# Mutating a minibinder against a Hymenobacter DUF2147 protein

The starting design was an 86-residue helical minibinder set against a loop and the neighbouring strands of its target, a DUF2147 domain-containing protein from Hymenobacter.

Target: MKYLLLPLLLCLQALVPASAQTPLPLGIWADDTGDTHIELYRCGEQLCGRLVWLRTPADANGKPLLDEHHPDPAKRSQPLQNLTVLQNLRYNPQNDRWEDGSLYDPENGRTYSCYVAAAGKDKLEVKGYIGFSLIGRSHYWSRVK

Starting design: QEYYDVDDLNLTPENVAKIRAQFAQQIDKSDDLDEYAEALTILIAAVEKRIDEEDDDELKENFRRFLSFLREAESRVQKLKKLRKQ

The predicted pose of the binder on its target:
């Protein structure tokens, strides 16, 4: 004579609410000047970006524009076309943005810290900063495709 | 120099408090002390100039409070840089 009533613990899973994750900002984006388009793509768990279009793609002699101001002289002959300009961006769900990235500006050869966040439909805030992320310059990019 | 437009910083007491809190939370563990030092040099110069140009006493006082924070932050960053050079 033996009893075998296991309490069936019906784990009524609290339905995990759907993640509030903003859609990934993949695709091609025009910078706020309209002079460049940047493709945002997934690079592992990161968000990366490369220059895919320049309004003025060649110099006065018809030669492709180069990364002439790069701090490493060995890199100054690389073309601006397809140059990586955003990297190291990782999603932070607490702030709902891609953070702790690097933004490279080939016009001056300087790399800034940055984050990327949605700024409405088909708009991104790309904020560059030095040290203080609350003190910086925001650029608003518009989706091209 | 032109990287910071002081008038665009919206330096209300609330926003200055947020900047101060971020700095206090992050600075002792930051790997970015040279970036903070660079930013502080630029910001201090820009805010000092803006104070000299401002006639409104309330705005001047807001800028002076922010400048006081910037100088405290600069002292802290330089102390940390010195300790880490050892």

All structures and binding outcomes here were computed, and none was measured experimentally.

The binder's helices surrounded the largely hydrophobic target segment from Ile130 to Ile135. Binder residues Ile19, Phe23, Tyr36, Ala39, Leu40, Leu43 and Phe69 gathered around target Phe132, while Gln22, Glu35 and Glu38 supplied polar contacts. The binder's N-terminal loop laid Tyr3 against the target's strands.

Each variant was made from, and compared with, the best design so far, called the reference. Mutations always refer to the binder.

## Ile19→Glu, Tyr36→Asn, Leu40→Ile

These mutations were expected to hurt binding badly. All three original side chains had touched target Phe132, and the variant could not be placed reliably. Putting a charge into this hydrophobic cluster was a plausible cause, though it was not tested alone.

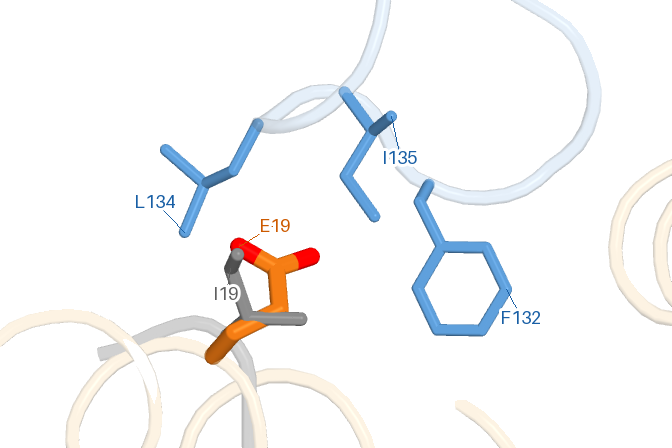
Ile19→Glu overlaid on the earlier pose near target Phe132, Leu134 and Ile135, with the old side chain gray, the new one orange and target residues blue. Only one of the repeated predictions is pictured each time, with dashes for its possible hydrogen bonds; some don't hold up in repeat predictions, and the text doesn't count them.

## Tyr3→Trp, Asp32→Asn

This pair was expected to help, and the variant became the reference. Tyr3 had rested against target Tyr112, Tyr129, Ile130 and Arg137. Tryptophan kept Tyr112 and reached target Leu103, Asp105, Val126, Lys127, His139 and Trp141, while binder Tyr4 took up Tyr129. The larger ring probably covered the strands better, since binder position 32 made no lasting contact before or after.

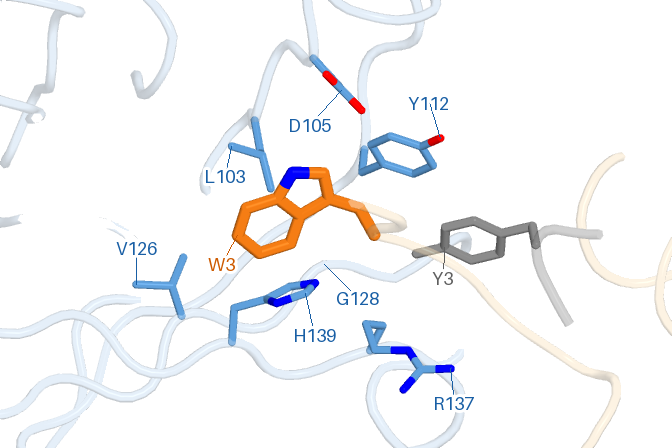
Tyr3→Trp among target Leu103, Tyr112, Val126 and His139.

## Gln22→Met, Ile42→His

Predicted binding fell sharply, with no dependable pose. Gln22 in helix 1 had hydrogen-bonded to target Ser133, a role methionine is poorly suited to. Ile42 had only grazed target Ile130, but its replacement may also have contributed.

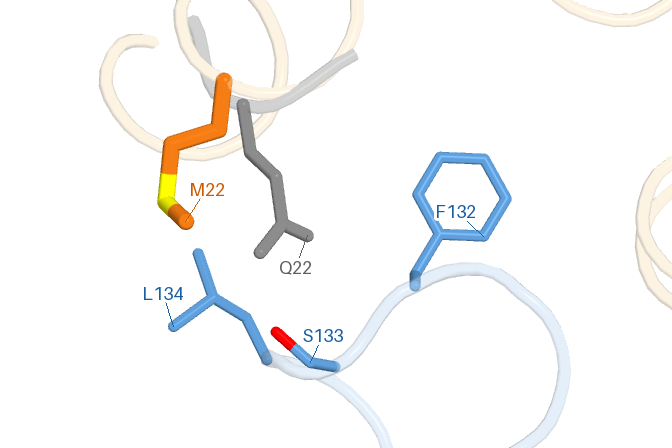
Gln22→Met overlaid on the earlier pose beside target Phe132, Ser133 and Leu134.

## Phe23→Tyr, Glu38→Ile

Together these were expected to hurt greatly. Ile38 still touched target Ile130 but could not keep glutamate's salt bridge to Arg110. Tyr23 stayed against target Phe132, while binder Phe69 lost it. Either the missing charge or the added hydroxyl could have been responsible.

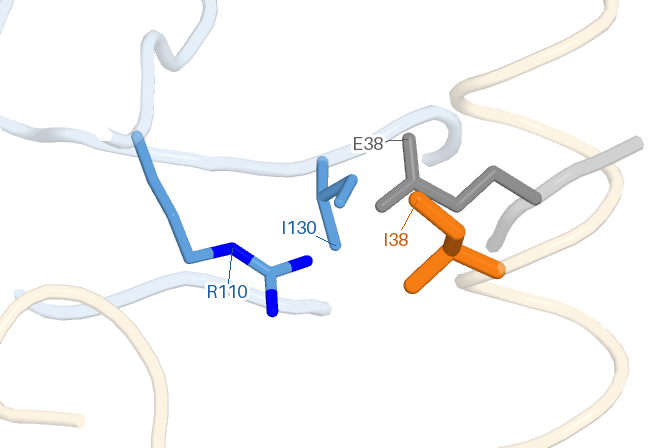
Glu38→Ile beside target Arg110 and Ile130.

## Trp3→Arg, Leu9→Thr, Phe23→Trp

A large loss of binding was predicted, and the binder's placement became uncertain. Arginine probably suited Trp3's partly hydrophobic site poorly, and Trp23 may have crowded target Phe132. Leu9 had only brushed target Ile135.

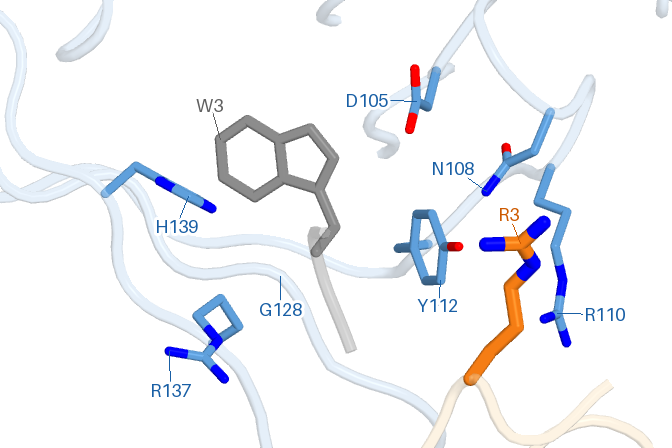
Trp3→Arg overlaid on the earlier pose near target Asp105, Tyr112 and His139.

## Trp3→Tyr, Asn15→Asp, Ala37→Leu

This combination was expected to hurt severely. Tyr3 formed hydrogen bonds but gave up tryptophan's packing against target Leu103, Val126 and Trp141, suggesting that nonpolar coverage mattered more here. Asp15 newly touched target Leu134, and Leu37 stayed off the interface.

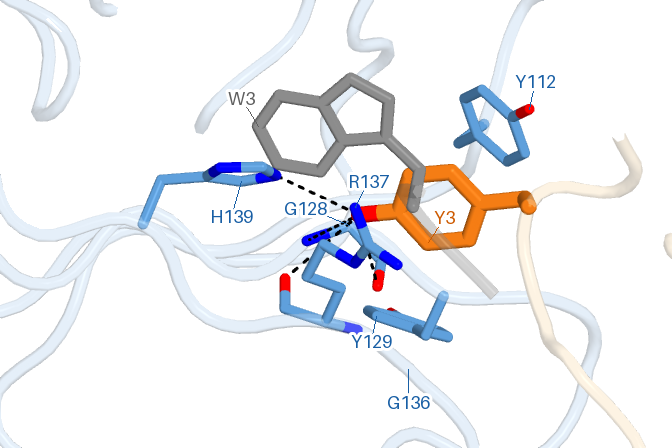
Trp3→Tyr near target Tyr112, Gly128, Arg137 and His139.

## Gln1→Arg, Gln22→Phe, Tyr36→Thr

The prediction was far worse and gave no trustworthy pose. The mutations removed side chains that had hydrogen-bonded to target His139 (Gln1) and Ser133 (Gln22), along with the ring covering target Gly131 and Phe132. Their effects could not be separated.

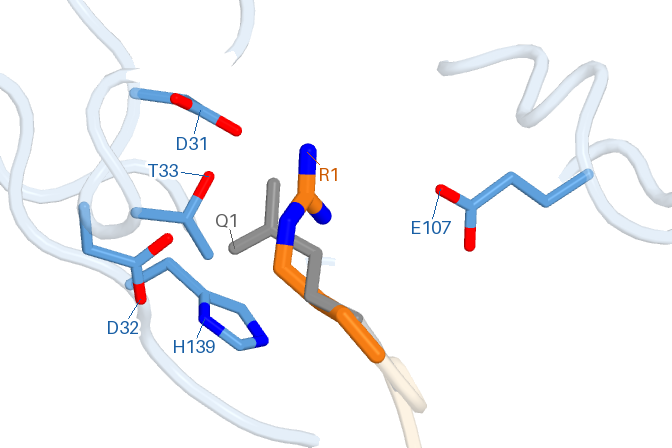
Gln1→Arg near target Asp31, Glu107 and His139.

## Gln1→Ser, Gln22→Glu

These two were expected to help, and both were carried forward. Ser1 hydrogen-bonded to target Tyr112, replacing glutamine's contacts with Glu107 and His139. Glu22 kept a hydrogen bond to target Ser133 and contact with Leu134. A carboxylate pairs well with a serine hydroxyl, but the contacts did not clearly explain the gain.

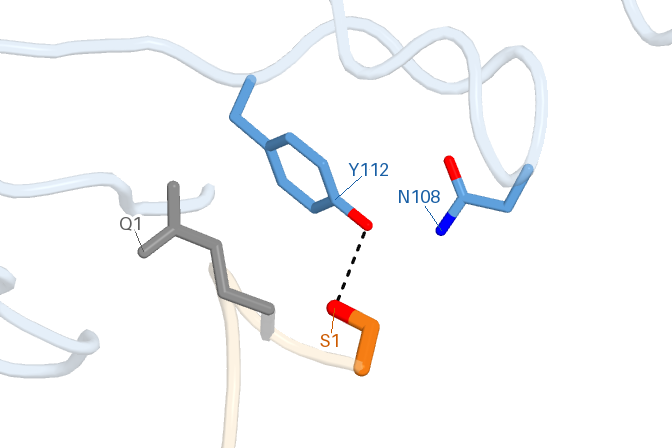
Gln1→Ser beside target Asn108 and Tyr112.

## Ile19→Ala, Lys29→Arg

Modelled binding suffered heavily. Ile19 had spanned target Phe132, Leu134 and Ile135, whereas alanine reached only Leu134. Position 29 made no lasting contact, so a gap in the hydrophobic packing was the likelier cause.

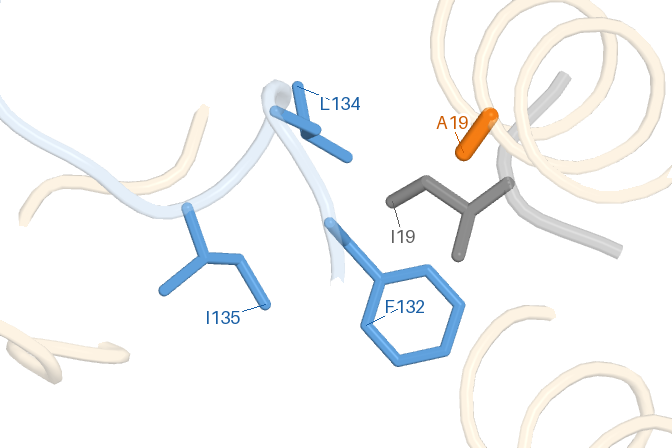
Ile19→Ala beside target Phe132, Leu134 and Ile135.

## Glu2→Arg, Ala39→Leu

The pair was expected to hurt badly, and no reliable pose emerged. Ala39 in helix 2 had sat against target Ile130 and Phe132, where leucine may have been too bulky. Glu2 had bonded to target His139 through its backbone, leaving the effect of the charge reversal unclear.

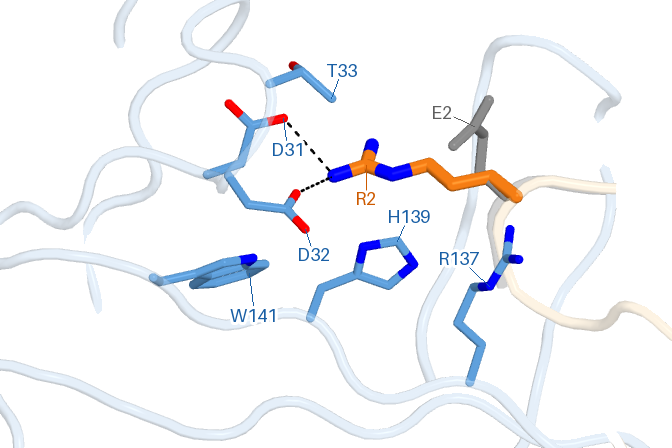
Glu2→Arg near target Asp31, Arg137 and His139.

## Ser1→Asp, Glu35→Leu

Here predicted binding dropped steeply. Asp1 lost the hydrogen bond to target Tyr112, and Leu35 lost those to target Ser113 and the Gly131 backbone. The binder shifted and Glu38 parted from target Arg110, suggesting that these polar contacts helped position it.

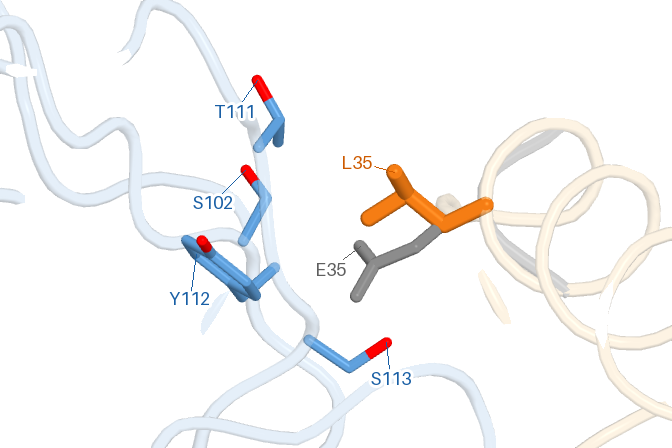
Glu35→Leu near target Thr111, Tyr112 and Ser113.

## Ala39→Asn, Leu43→Tyr

These helix 2 mutations were expected to hurt greatly. Tyr43 kept leucine's contacts and added a hydrogen bond to the backbone of target Ile130, but Asn39 lost target Phe132. Larger, more polar side chains probably fitted this hydrophobic centre poorly, despite the extra bond.

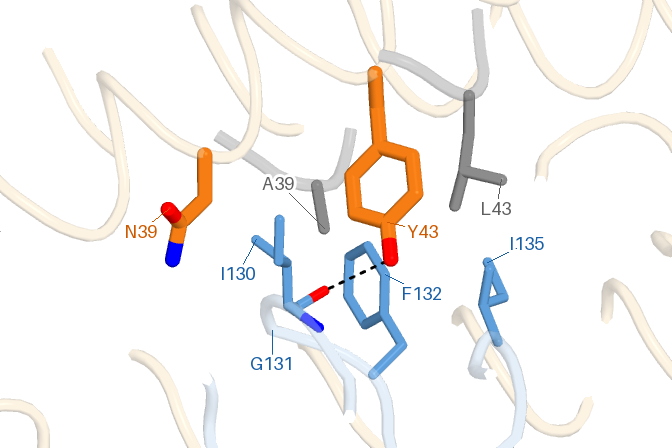
Leu43→Tyr and Ala39→Asn around target Ile130, Phe132 and Ile135.

## Glu35→Leu, Glu38→Ala, Ala39→Leu

Computed binding fell far below the reference. Leu39 still touched target Ile130 and Phe132, but removing both glutamates eliminated their hydrogen bonds to target Ser113 and Gly131 and the salt bridge to Arg110. Hydrophobic contact apparently could not compensate.

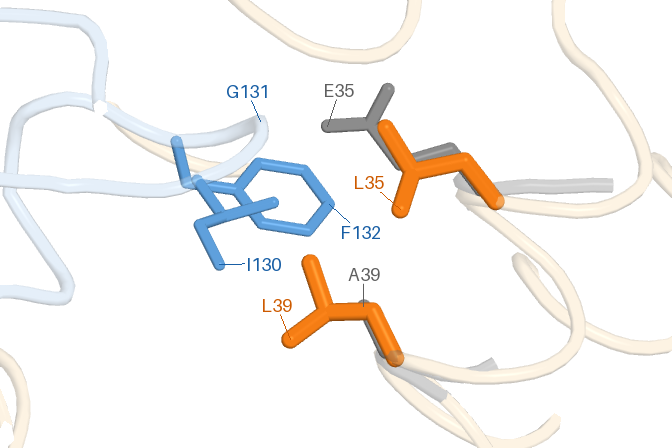
Glu35→Leu and Ala39→Leu beside target Ile130, Gly131 and Phe132.

## Glu38→Tyr, Ala39→Leu

This pairing was expected to hurt severely, and its placement was unresolved. Tyrosine could not replace Glu38's salt bridge to target Arg110, and two enlarged side chains may have crowded target Ile130.

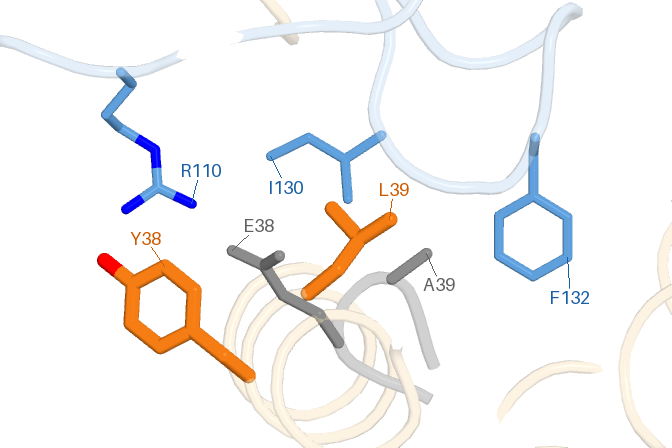
Ala39→Leu and Glu38→Tyr near target Arg110, Ile130 and Phe132.

## Tyr4→Arg, Phe66→Leu

Much weaker binding was predicted. Tyr4 had lain against target Tyr112, Tyr129, Ile130 and Gly136, while arginine merely skimmed the like-charged Arg137. Neighbouring Trp3 lost target Leu103 and Asp105, so Tyr4 may have braced the binder's loop. In helix 3, Leu66 gave up a faint contact with target Ile135.

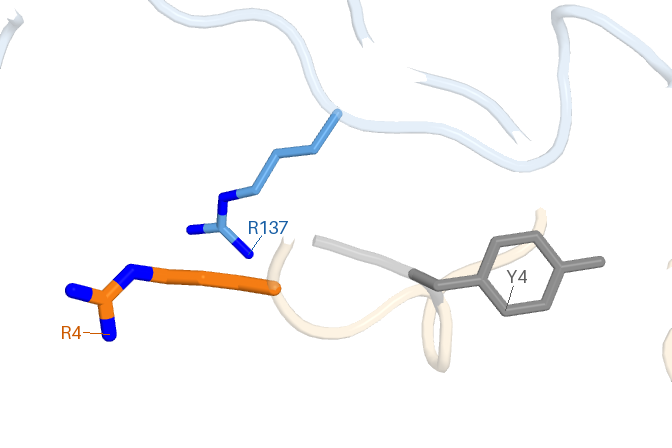
Tyr4→Arg beside target Arg137.

## Ser1→Ile, Ile42→Asn

The two mutations were expected to hurt a great deal. Ile1 traded the hydrogen bond to target Tyr112 for contacts with target Asp31, Glu107 and His139, and binder Tyr4 lost most of its packing, perhaps because the loop was pulled aside. Asn42 lost a light contact with target Ile130.

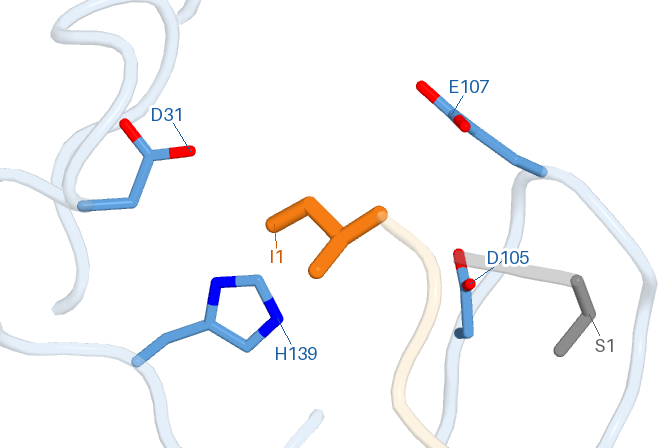
Ser1→Ile near target Asp31, Glu107 and His139.

## Gln26→Arg, Lys29→Arg, Glu61→Lys

This trio was expected to help, and all three were kept. Gln26 in helix 1 had lacked a steady partner, but arginine formed a salt bridge with target Asp100. That probably explained the gain, although positions 29 and 61, both off the interface, could have acted indirectly.

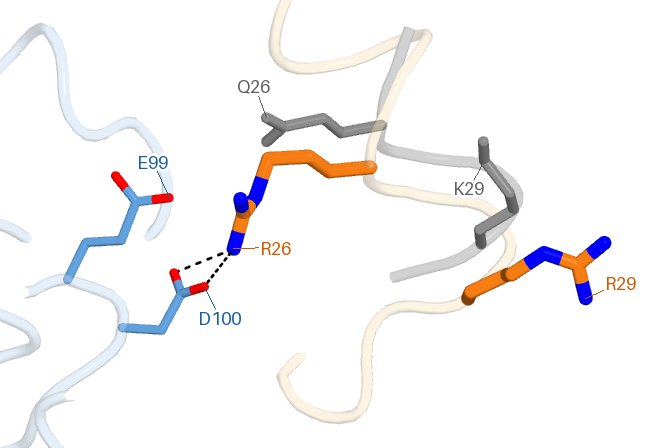
Gln26→Arg and Lys29→Arg with target Glu99 and Asp100.

## Ala21→Glu, Glu35→Leu

Predicted binding was far poorer. Position 21 stayed clear of the target, while Leu35 kept target Ile130 but lost the hydrogen bonds to Ser113 and Gly131. With no other contacts changing, this was the clearest suggestion that Glu35's carboxylate mattered.

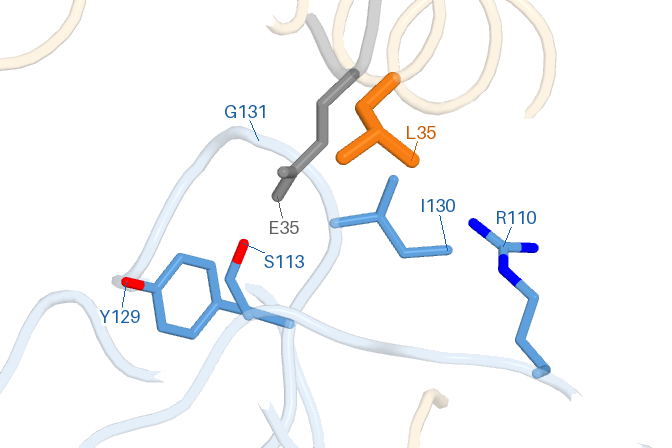
Glu35→Leu near target Ser113, Ile130 and Gly131.

## Asp8→Ile, Tyr36→Phe

These mutations were expected to hurt badly. Phe36 kept tyrosine's contacts with target Gly131 and Phe132, and position 8 had no steady partner either way, so local contacts offered no explanation. The binder's N-terminal contacts did rearrange, losing hydrogen bonds from Ser1 and Glu2, possibly in response to Ile8.

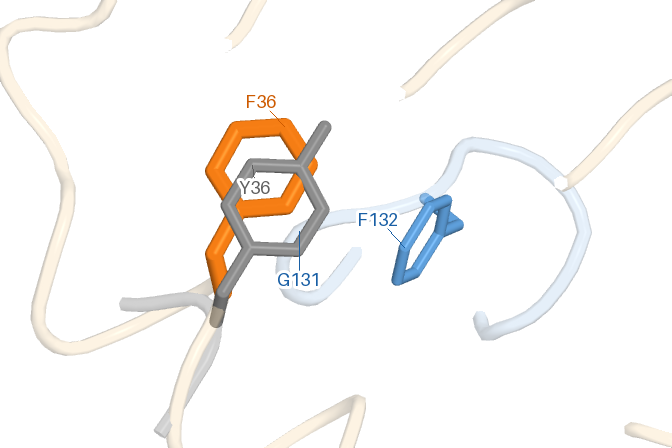
Tyr36→Phe beside target Gly131 and Phe132.

## The final design

The best design carried Gln1→Ser, Tyr3→Trp, Gln22→Glu, Gln26→Arg, Lys29→Arg, Asp32→Asn and Glu61→Lys. It was predicted to bind far better than the start, with a confidently modelled interface.

Final design: SEWYDVDDLNLTPENVAKIRAEFAQRIDRSDNLDEYAEALTILIAAVEKRIDEEDDDELKKNFRRFLSFLREAESRVQKLKKLRKQ

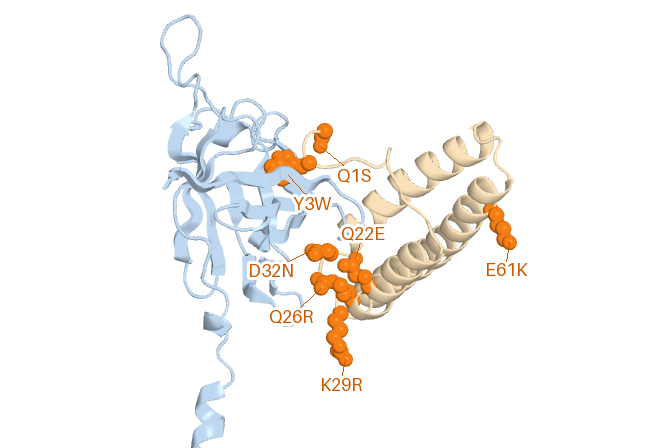
The final complex, with the target pale blue, the binder pale orange and side chains that differ from the start as orange spheres.

## What this target wants from a binder

The predictions favoured a close hydrophobic fit around target Phe132, built from binder Ile19, Phe23, Tyr36, Leu40, Leu43, Phe69 and a small Ala39. Against the strands, they favoured aromatic rings, Trp3 and Tyr4, beside a small, polar Ser1.

Around this core they favoured matched polar partners: binder Glu22 with target Ser133, Glu35 with target Ser113 and Gly131, Glu38 with target Arg110, and Arg26 with target Asp100.

They argued against shrinking or charging Ile19, enlarging Phe23 or Ala39, replacing Trp3, Tyr4 or Tyr36, and making positions 22, 35 or 38 hydrophobic. Because every variant combined mutations, each of these single-position preferences remains an inference.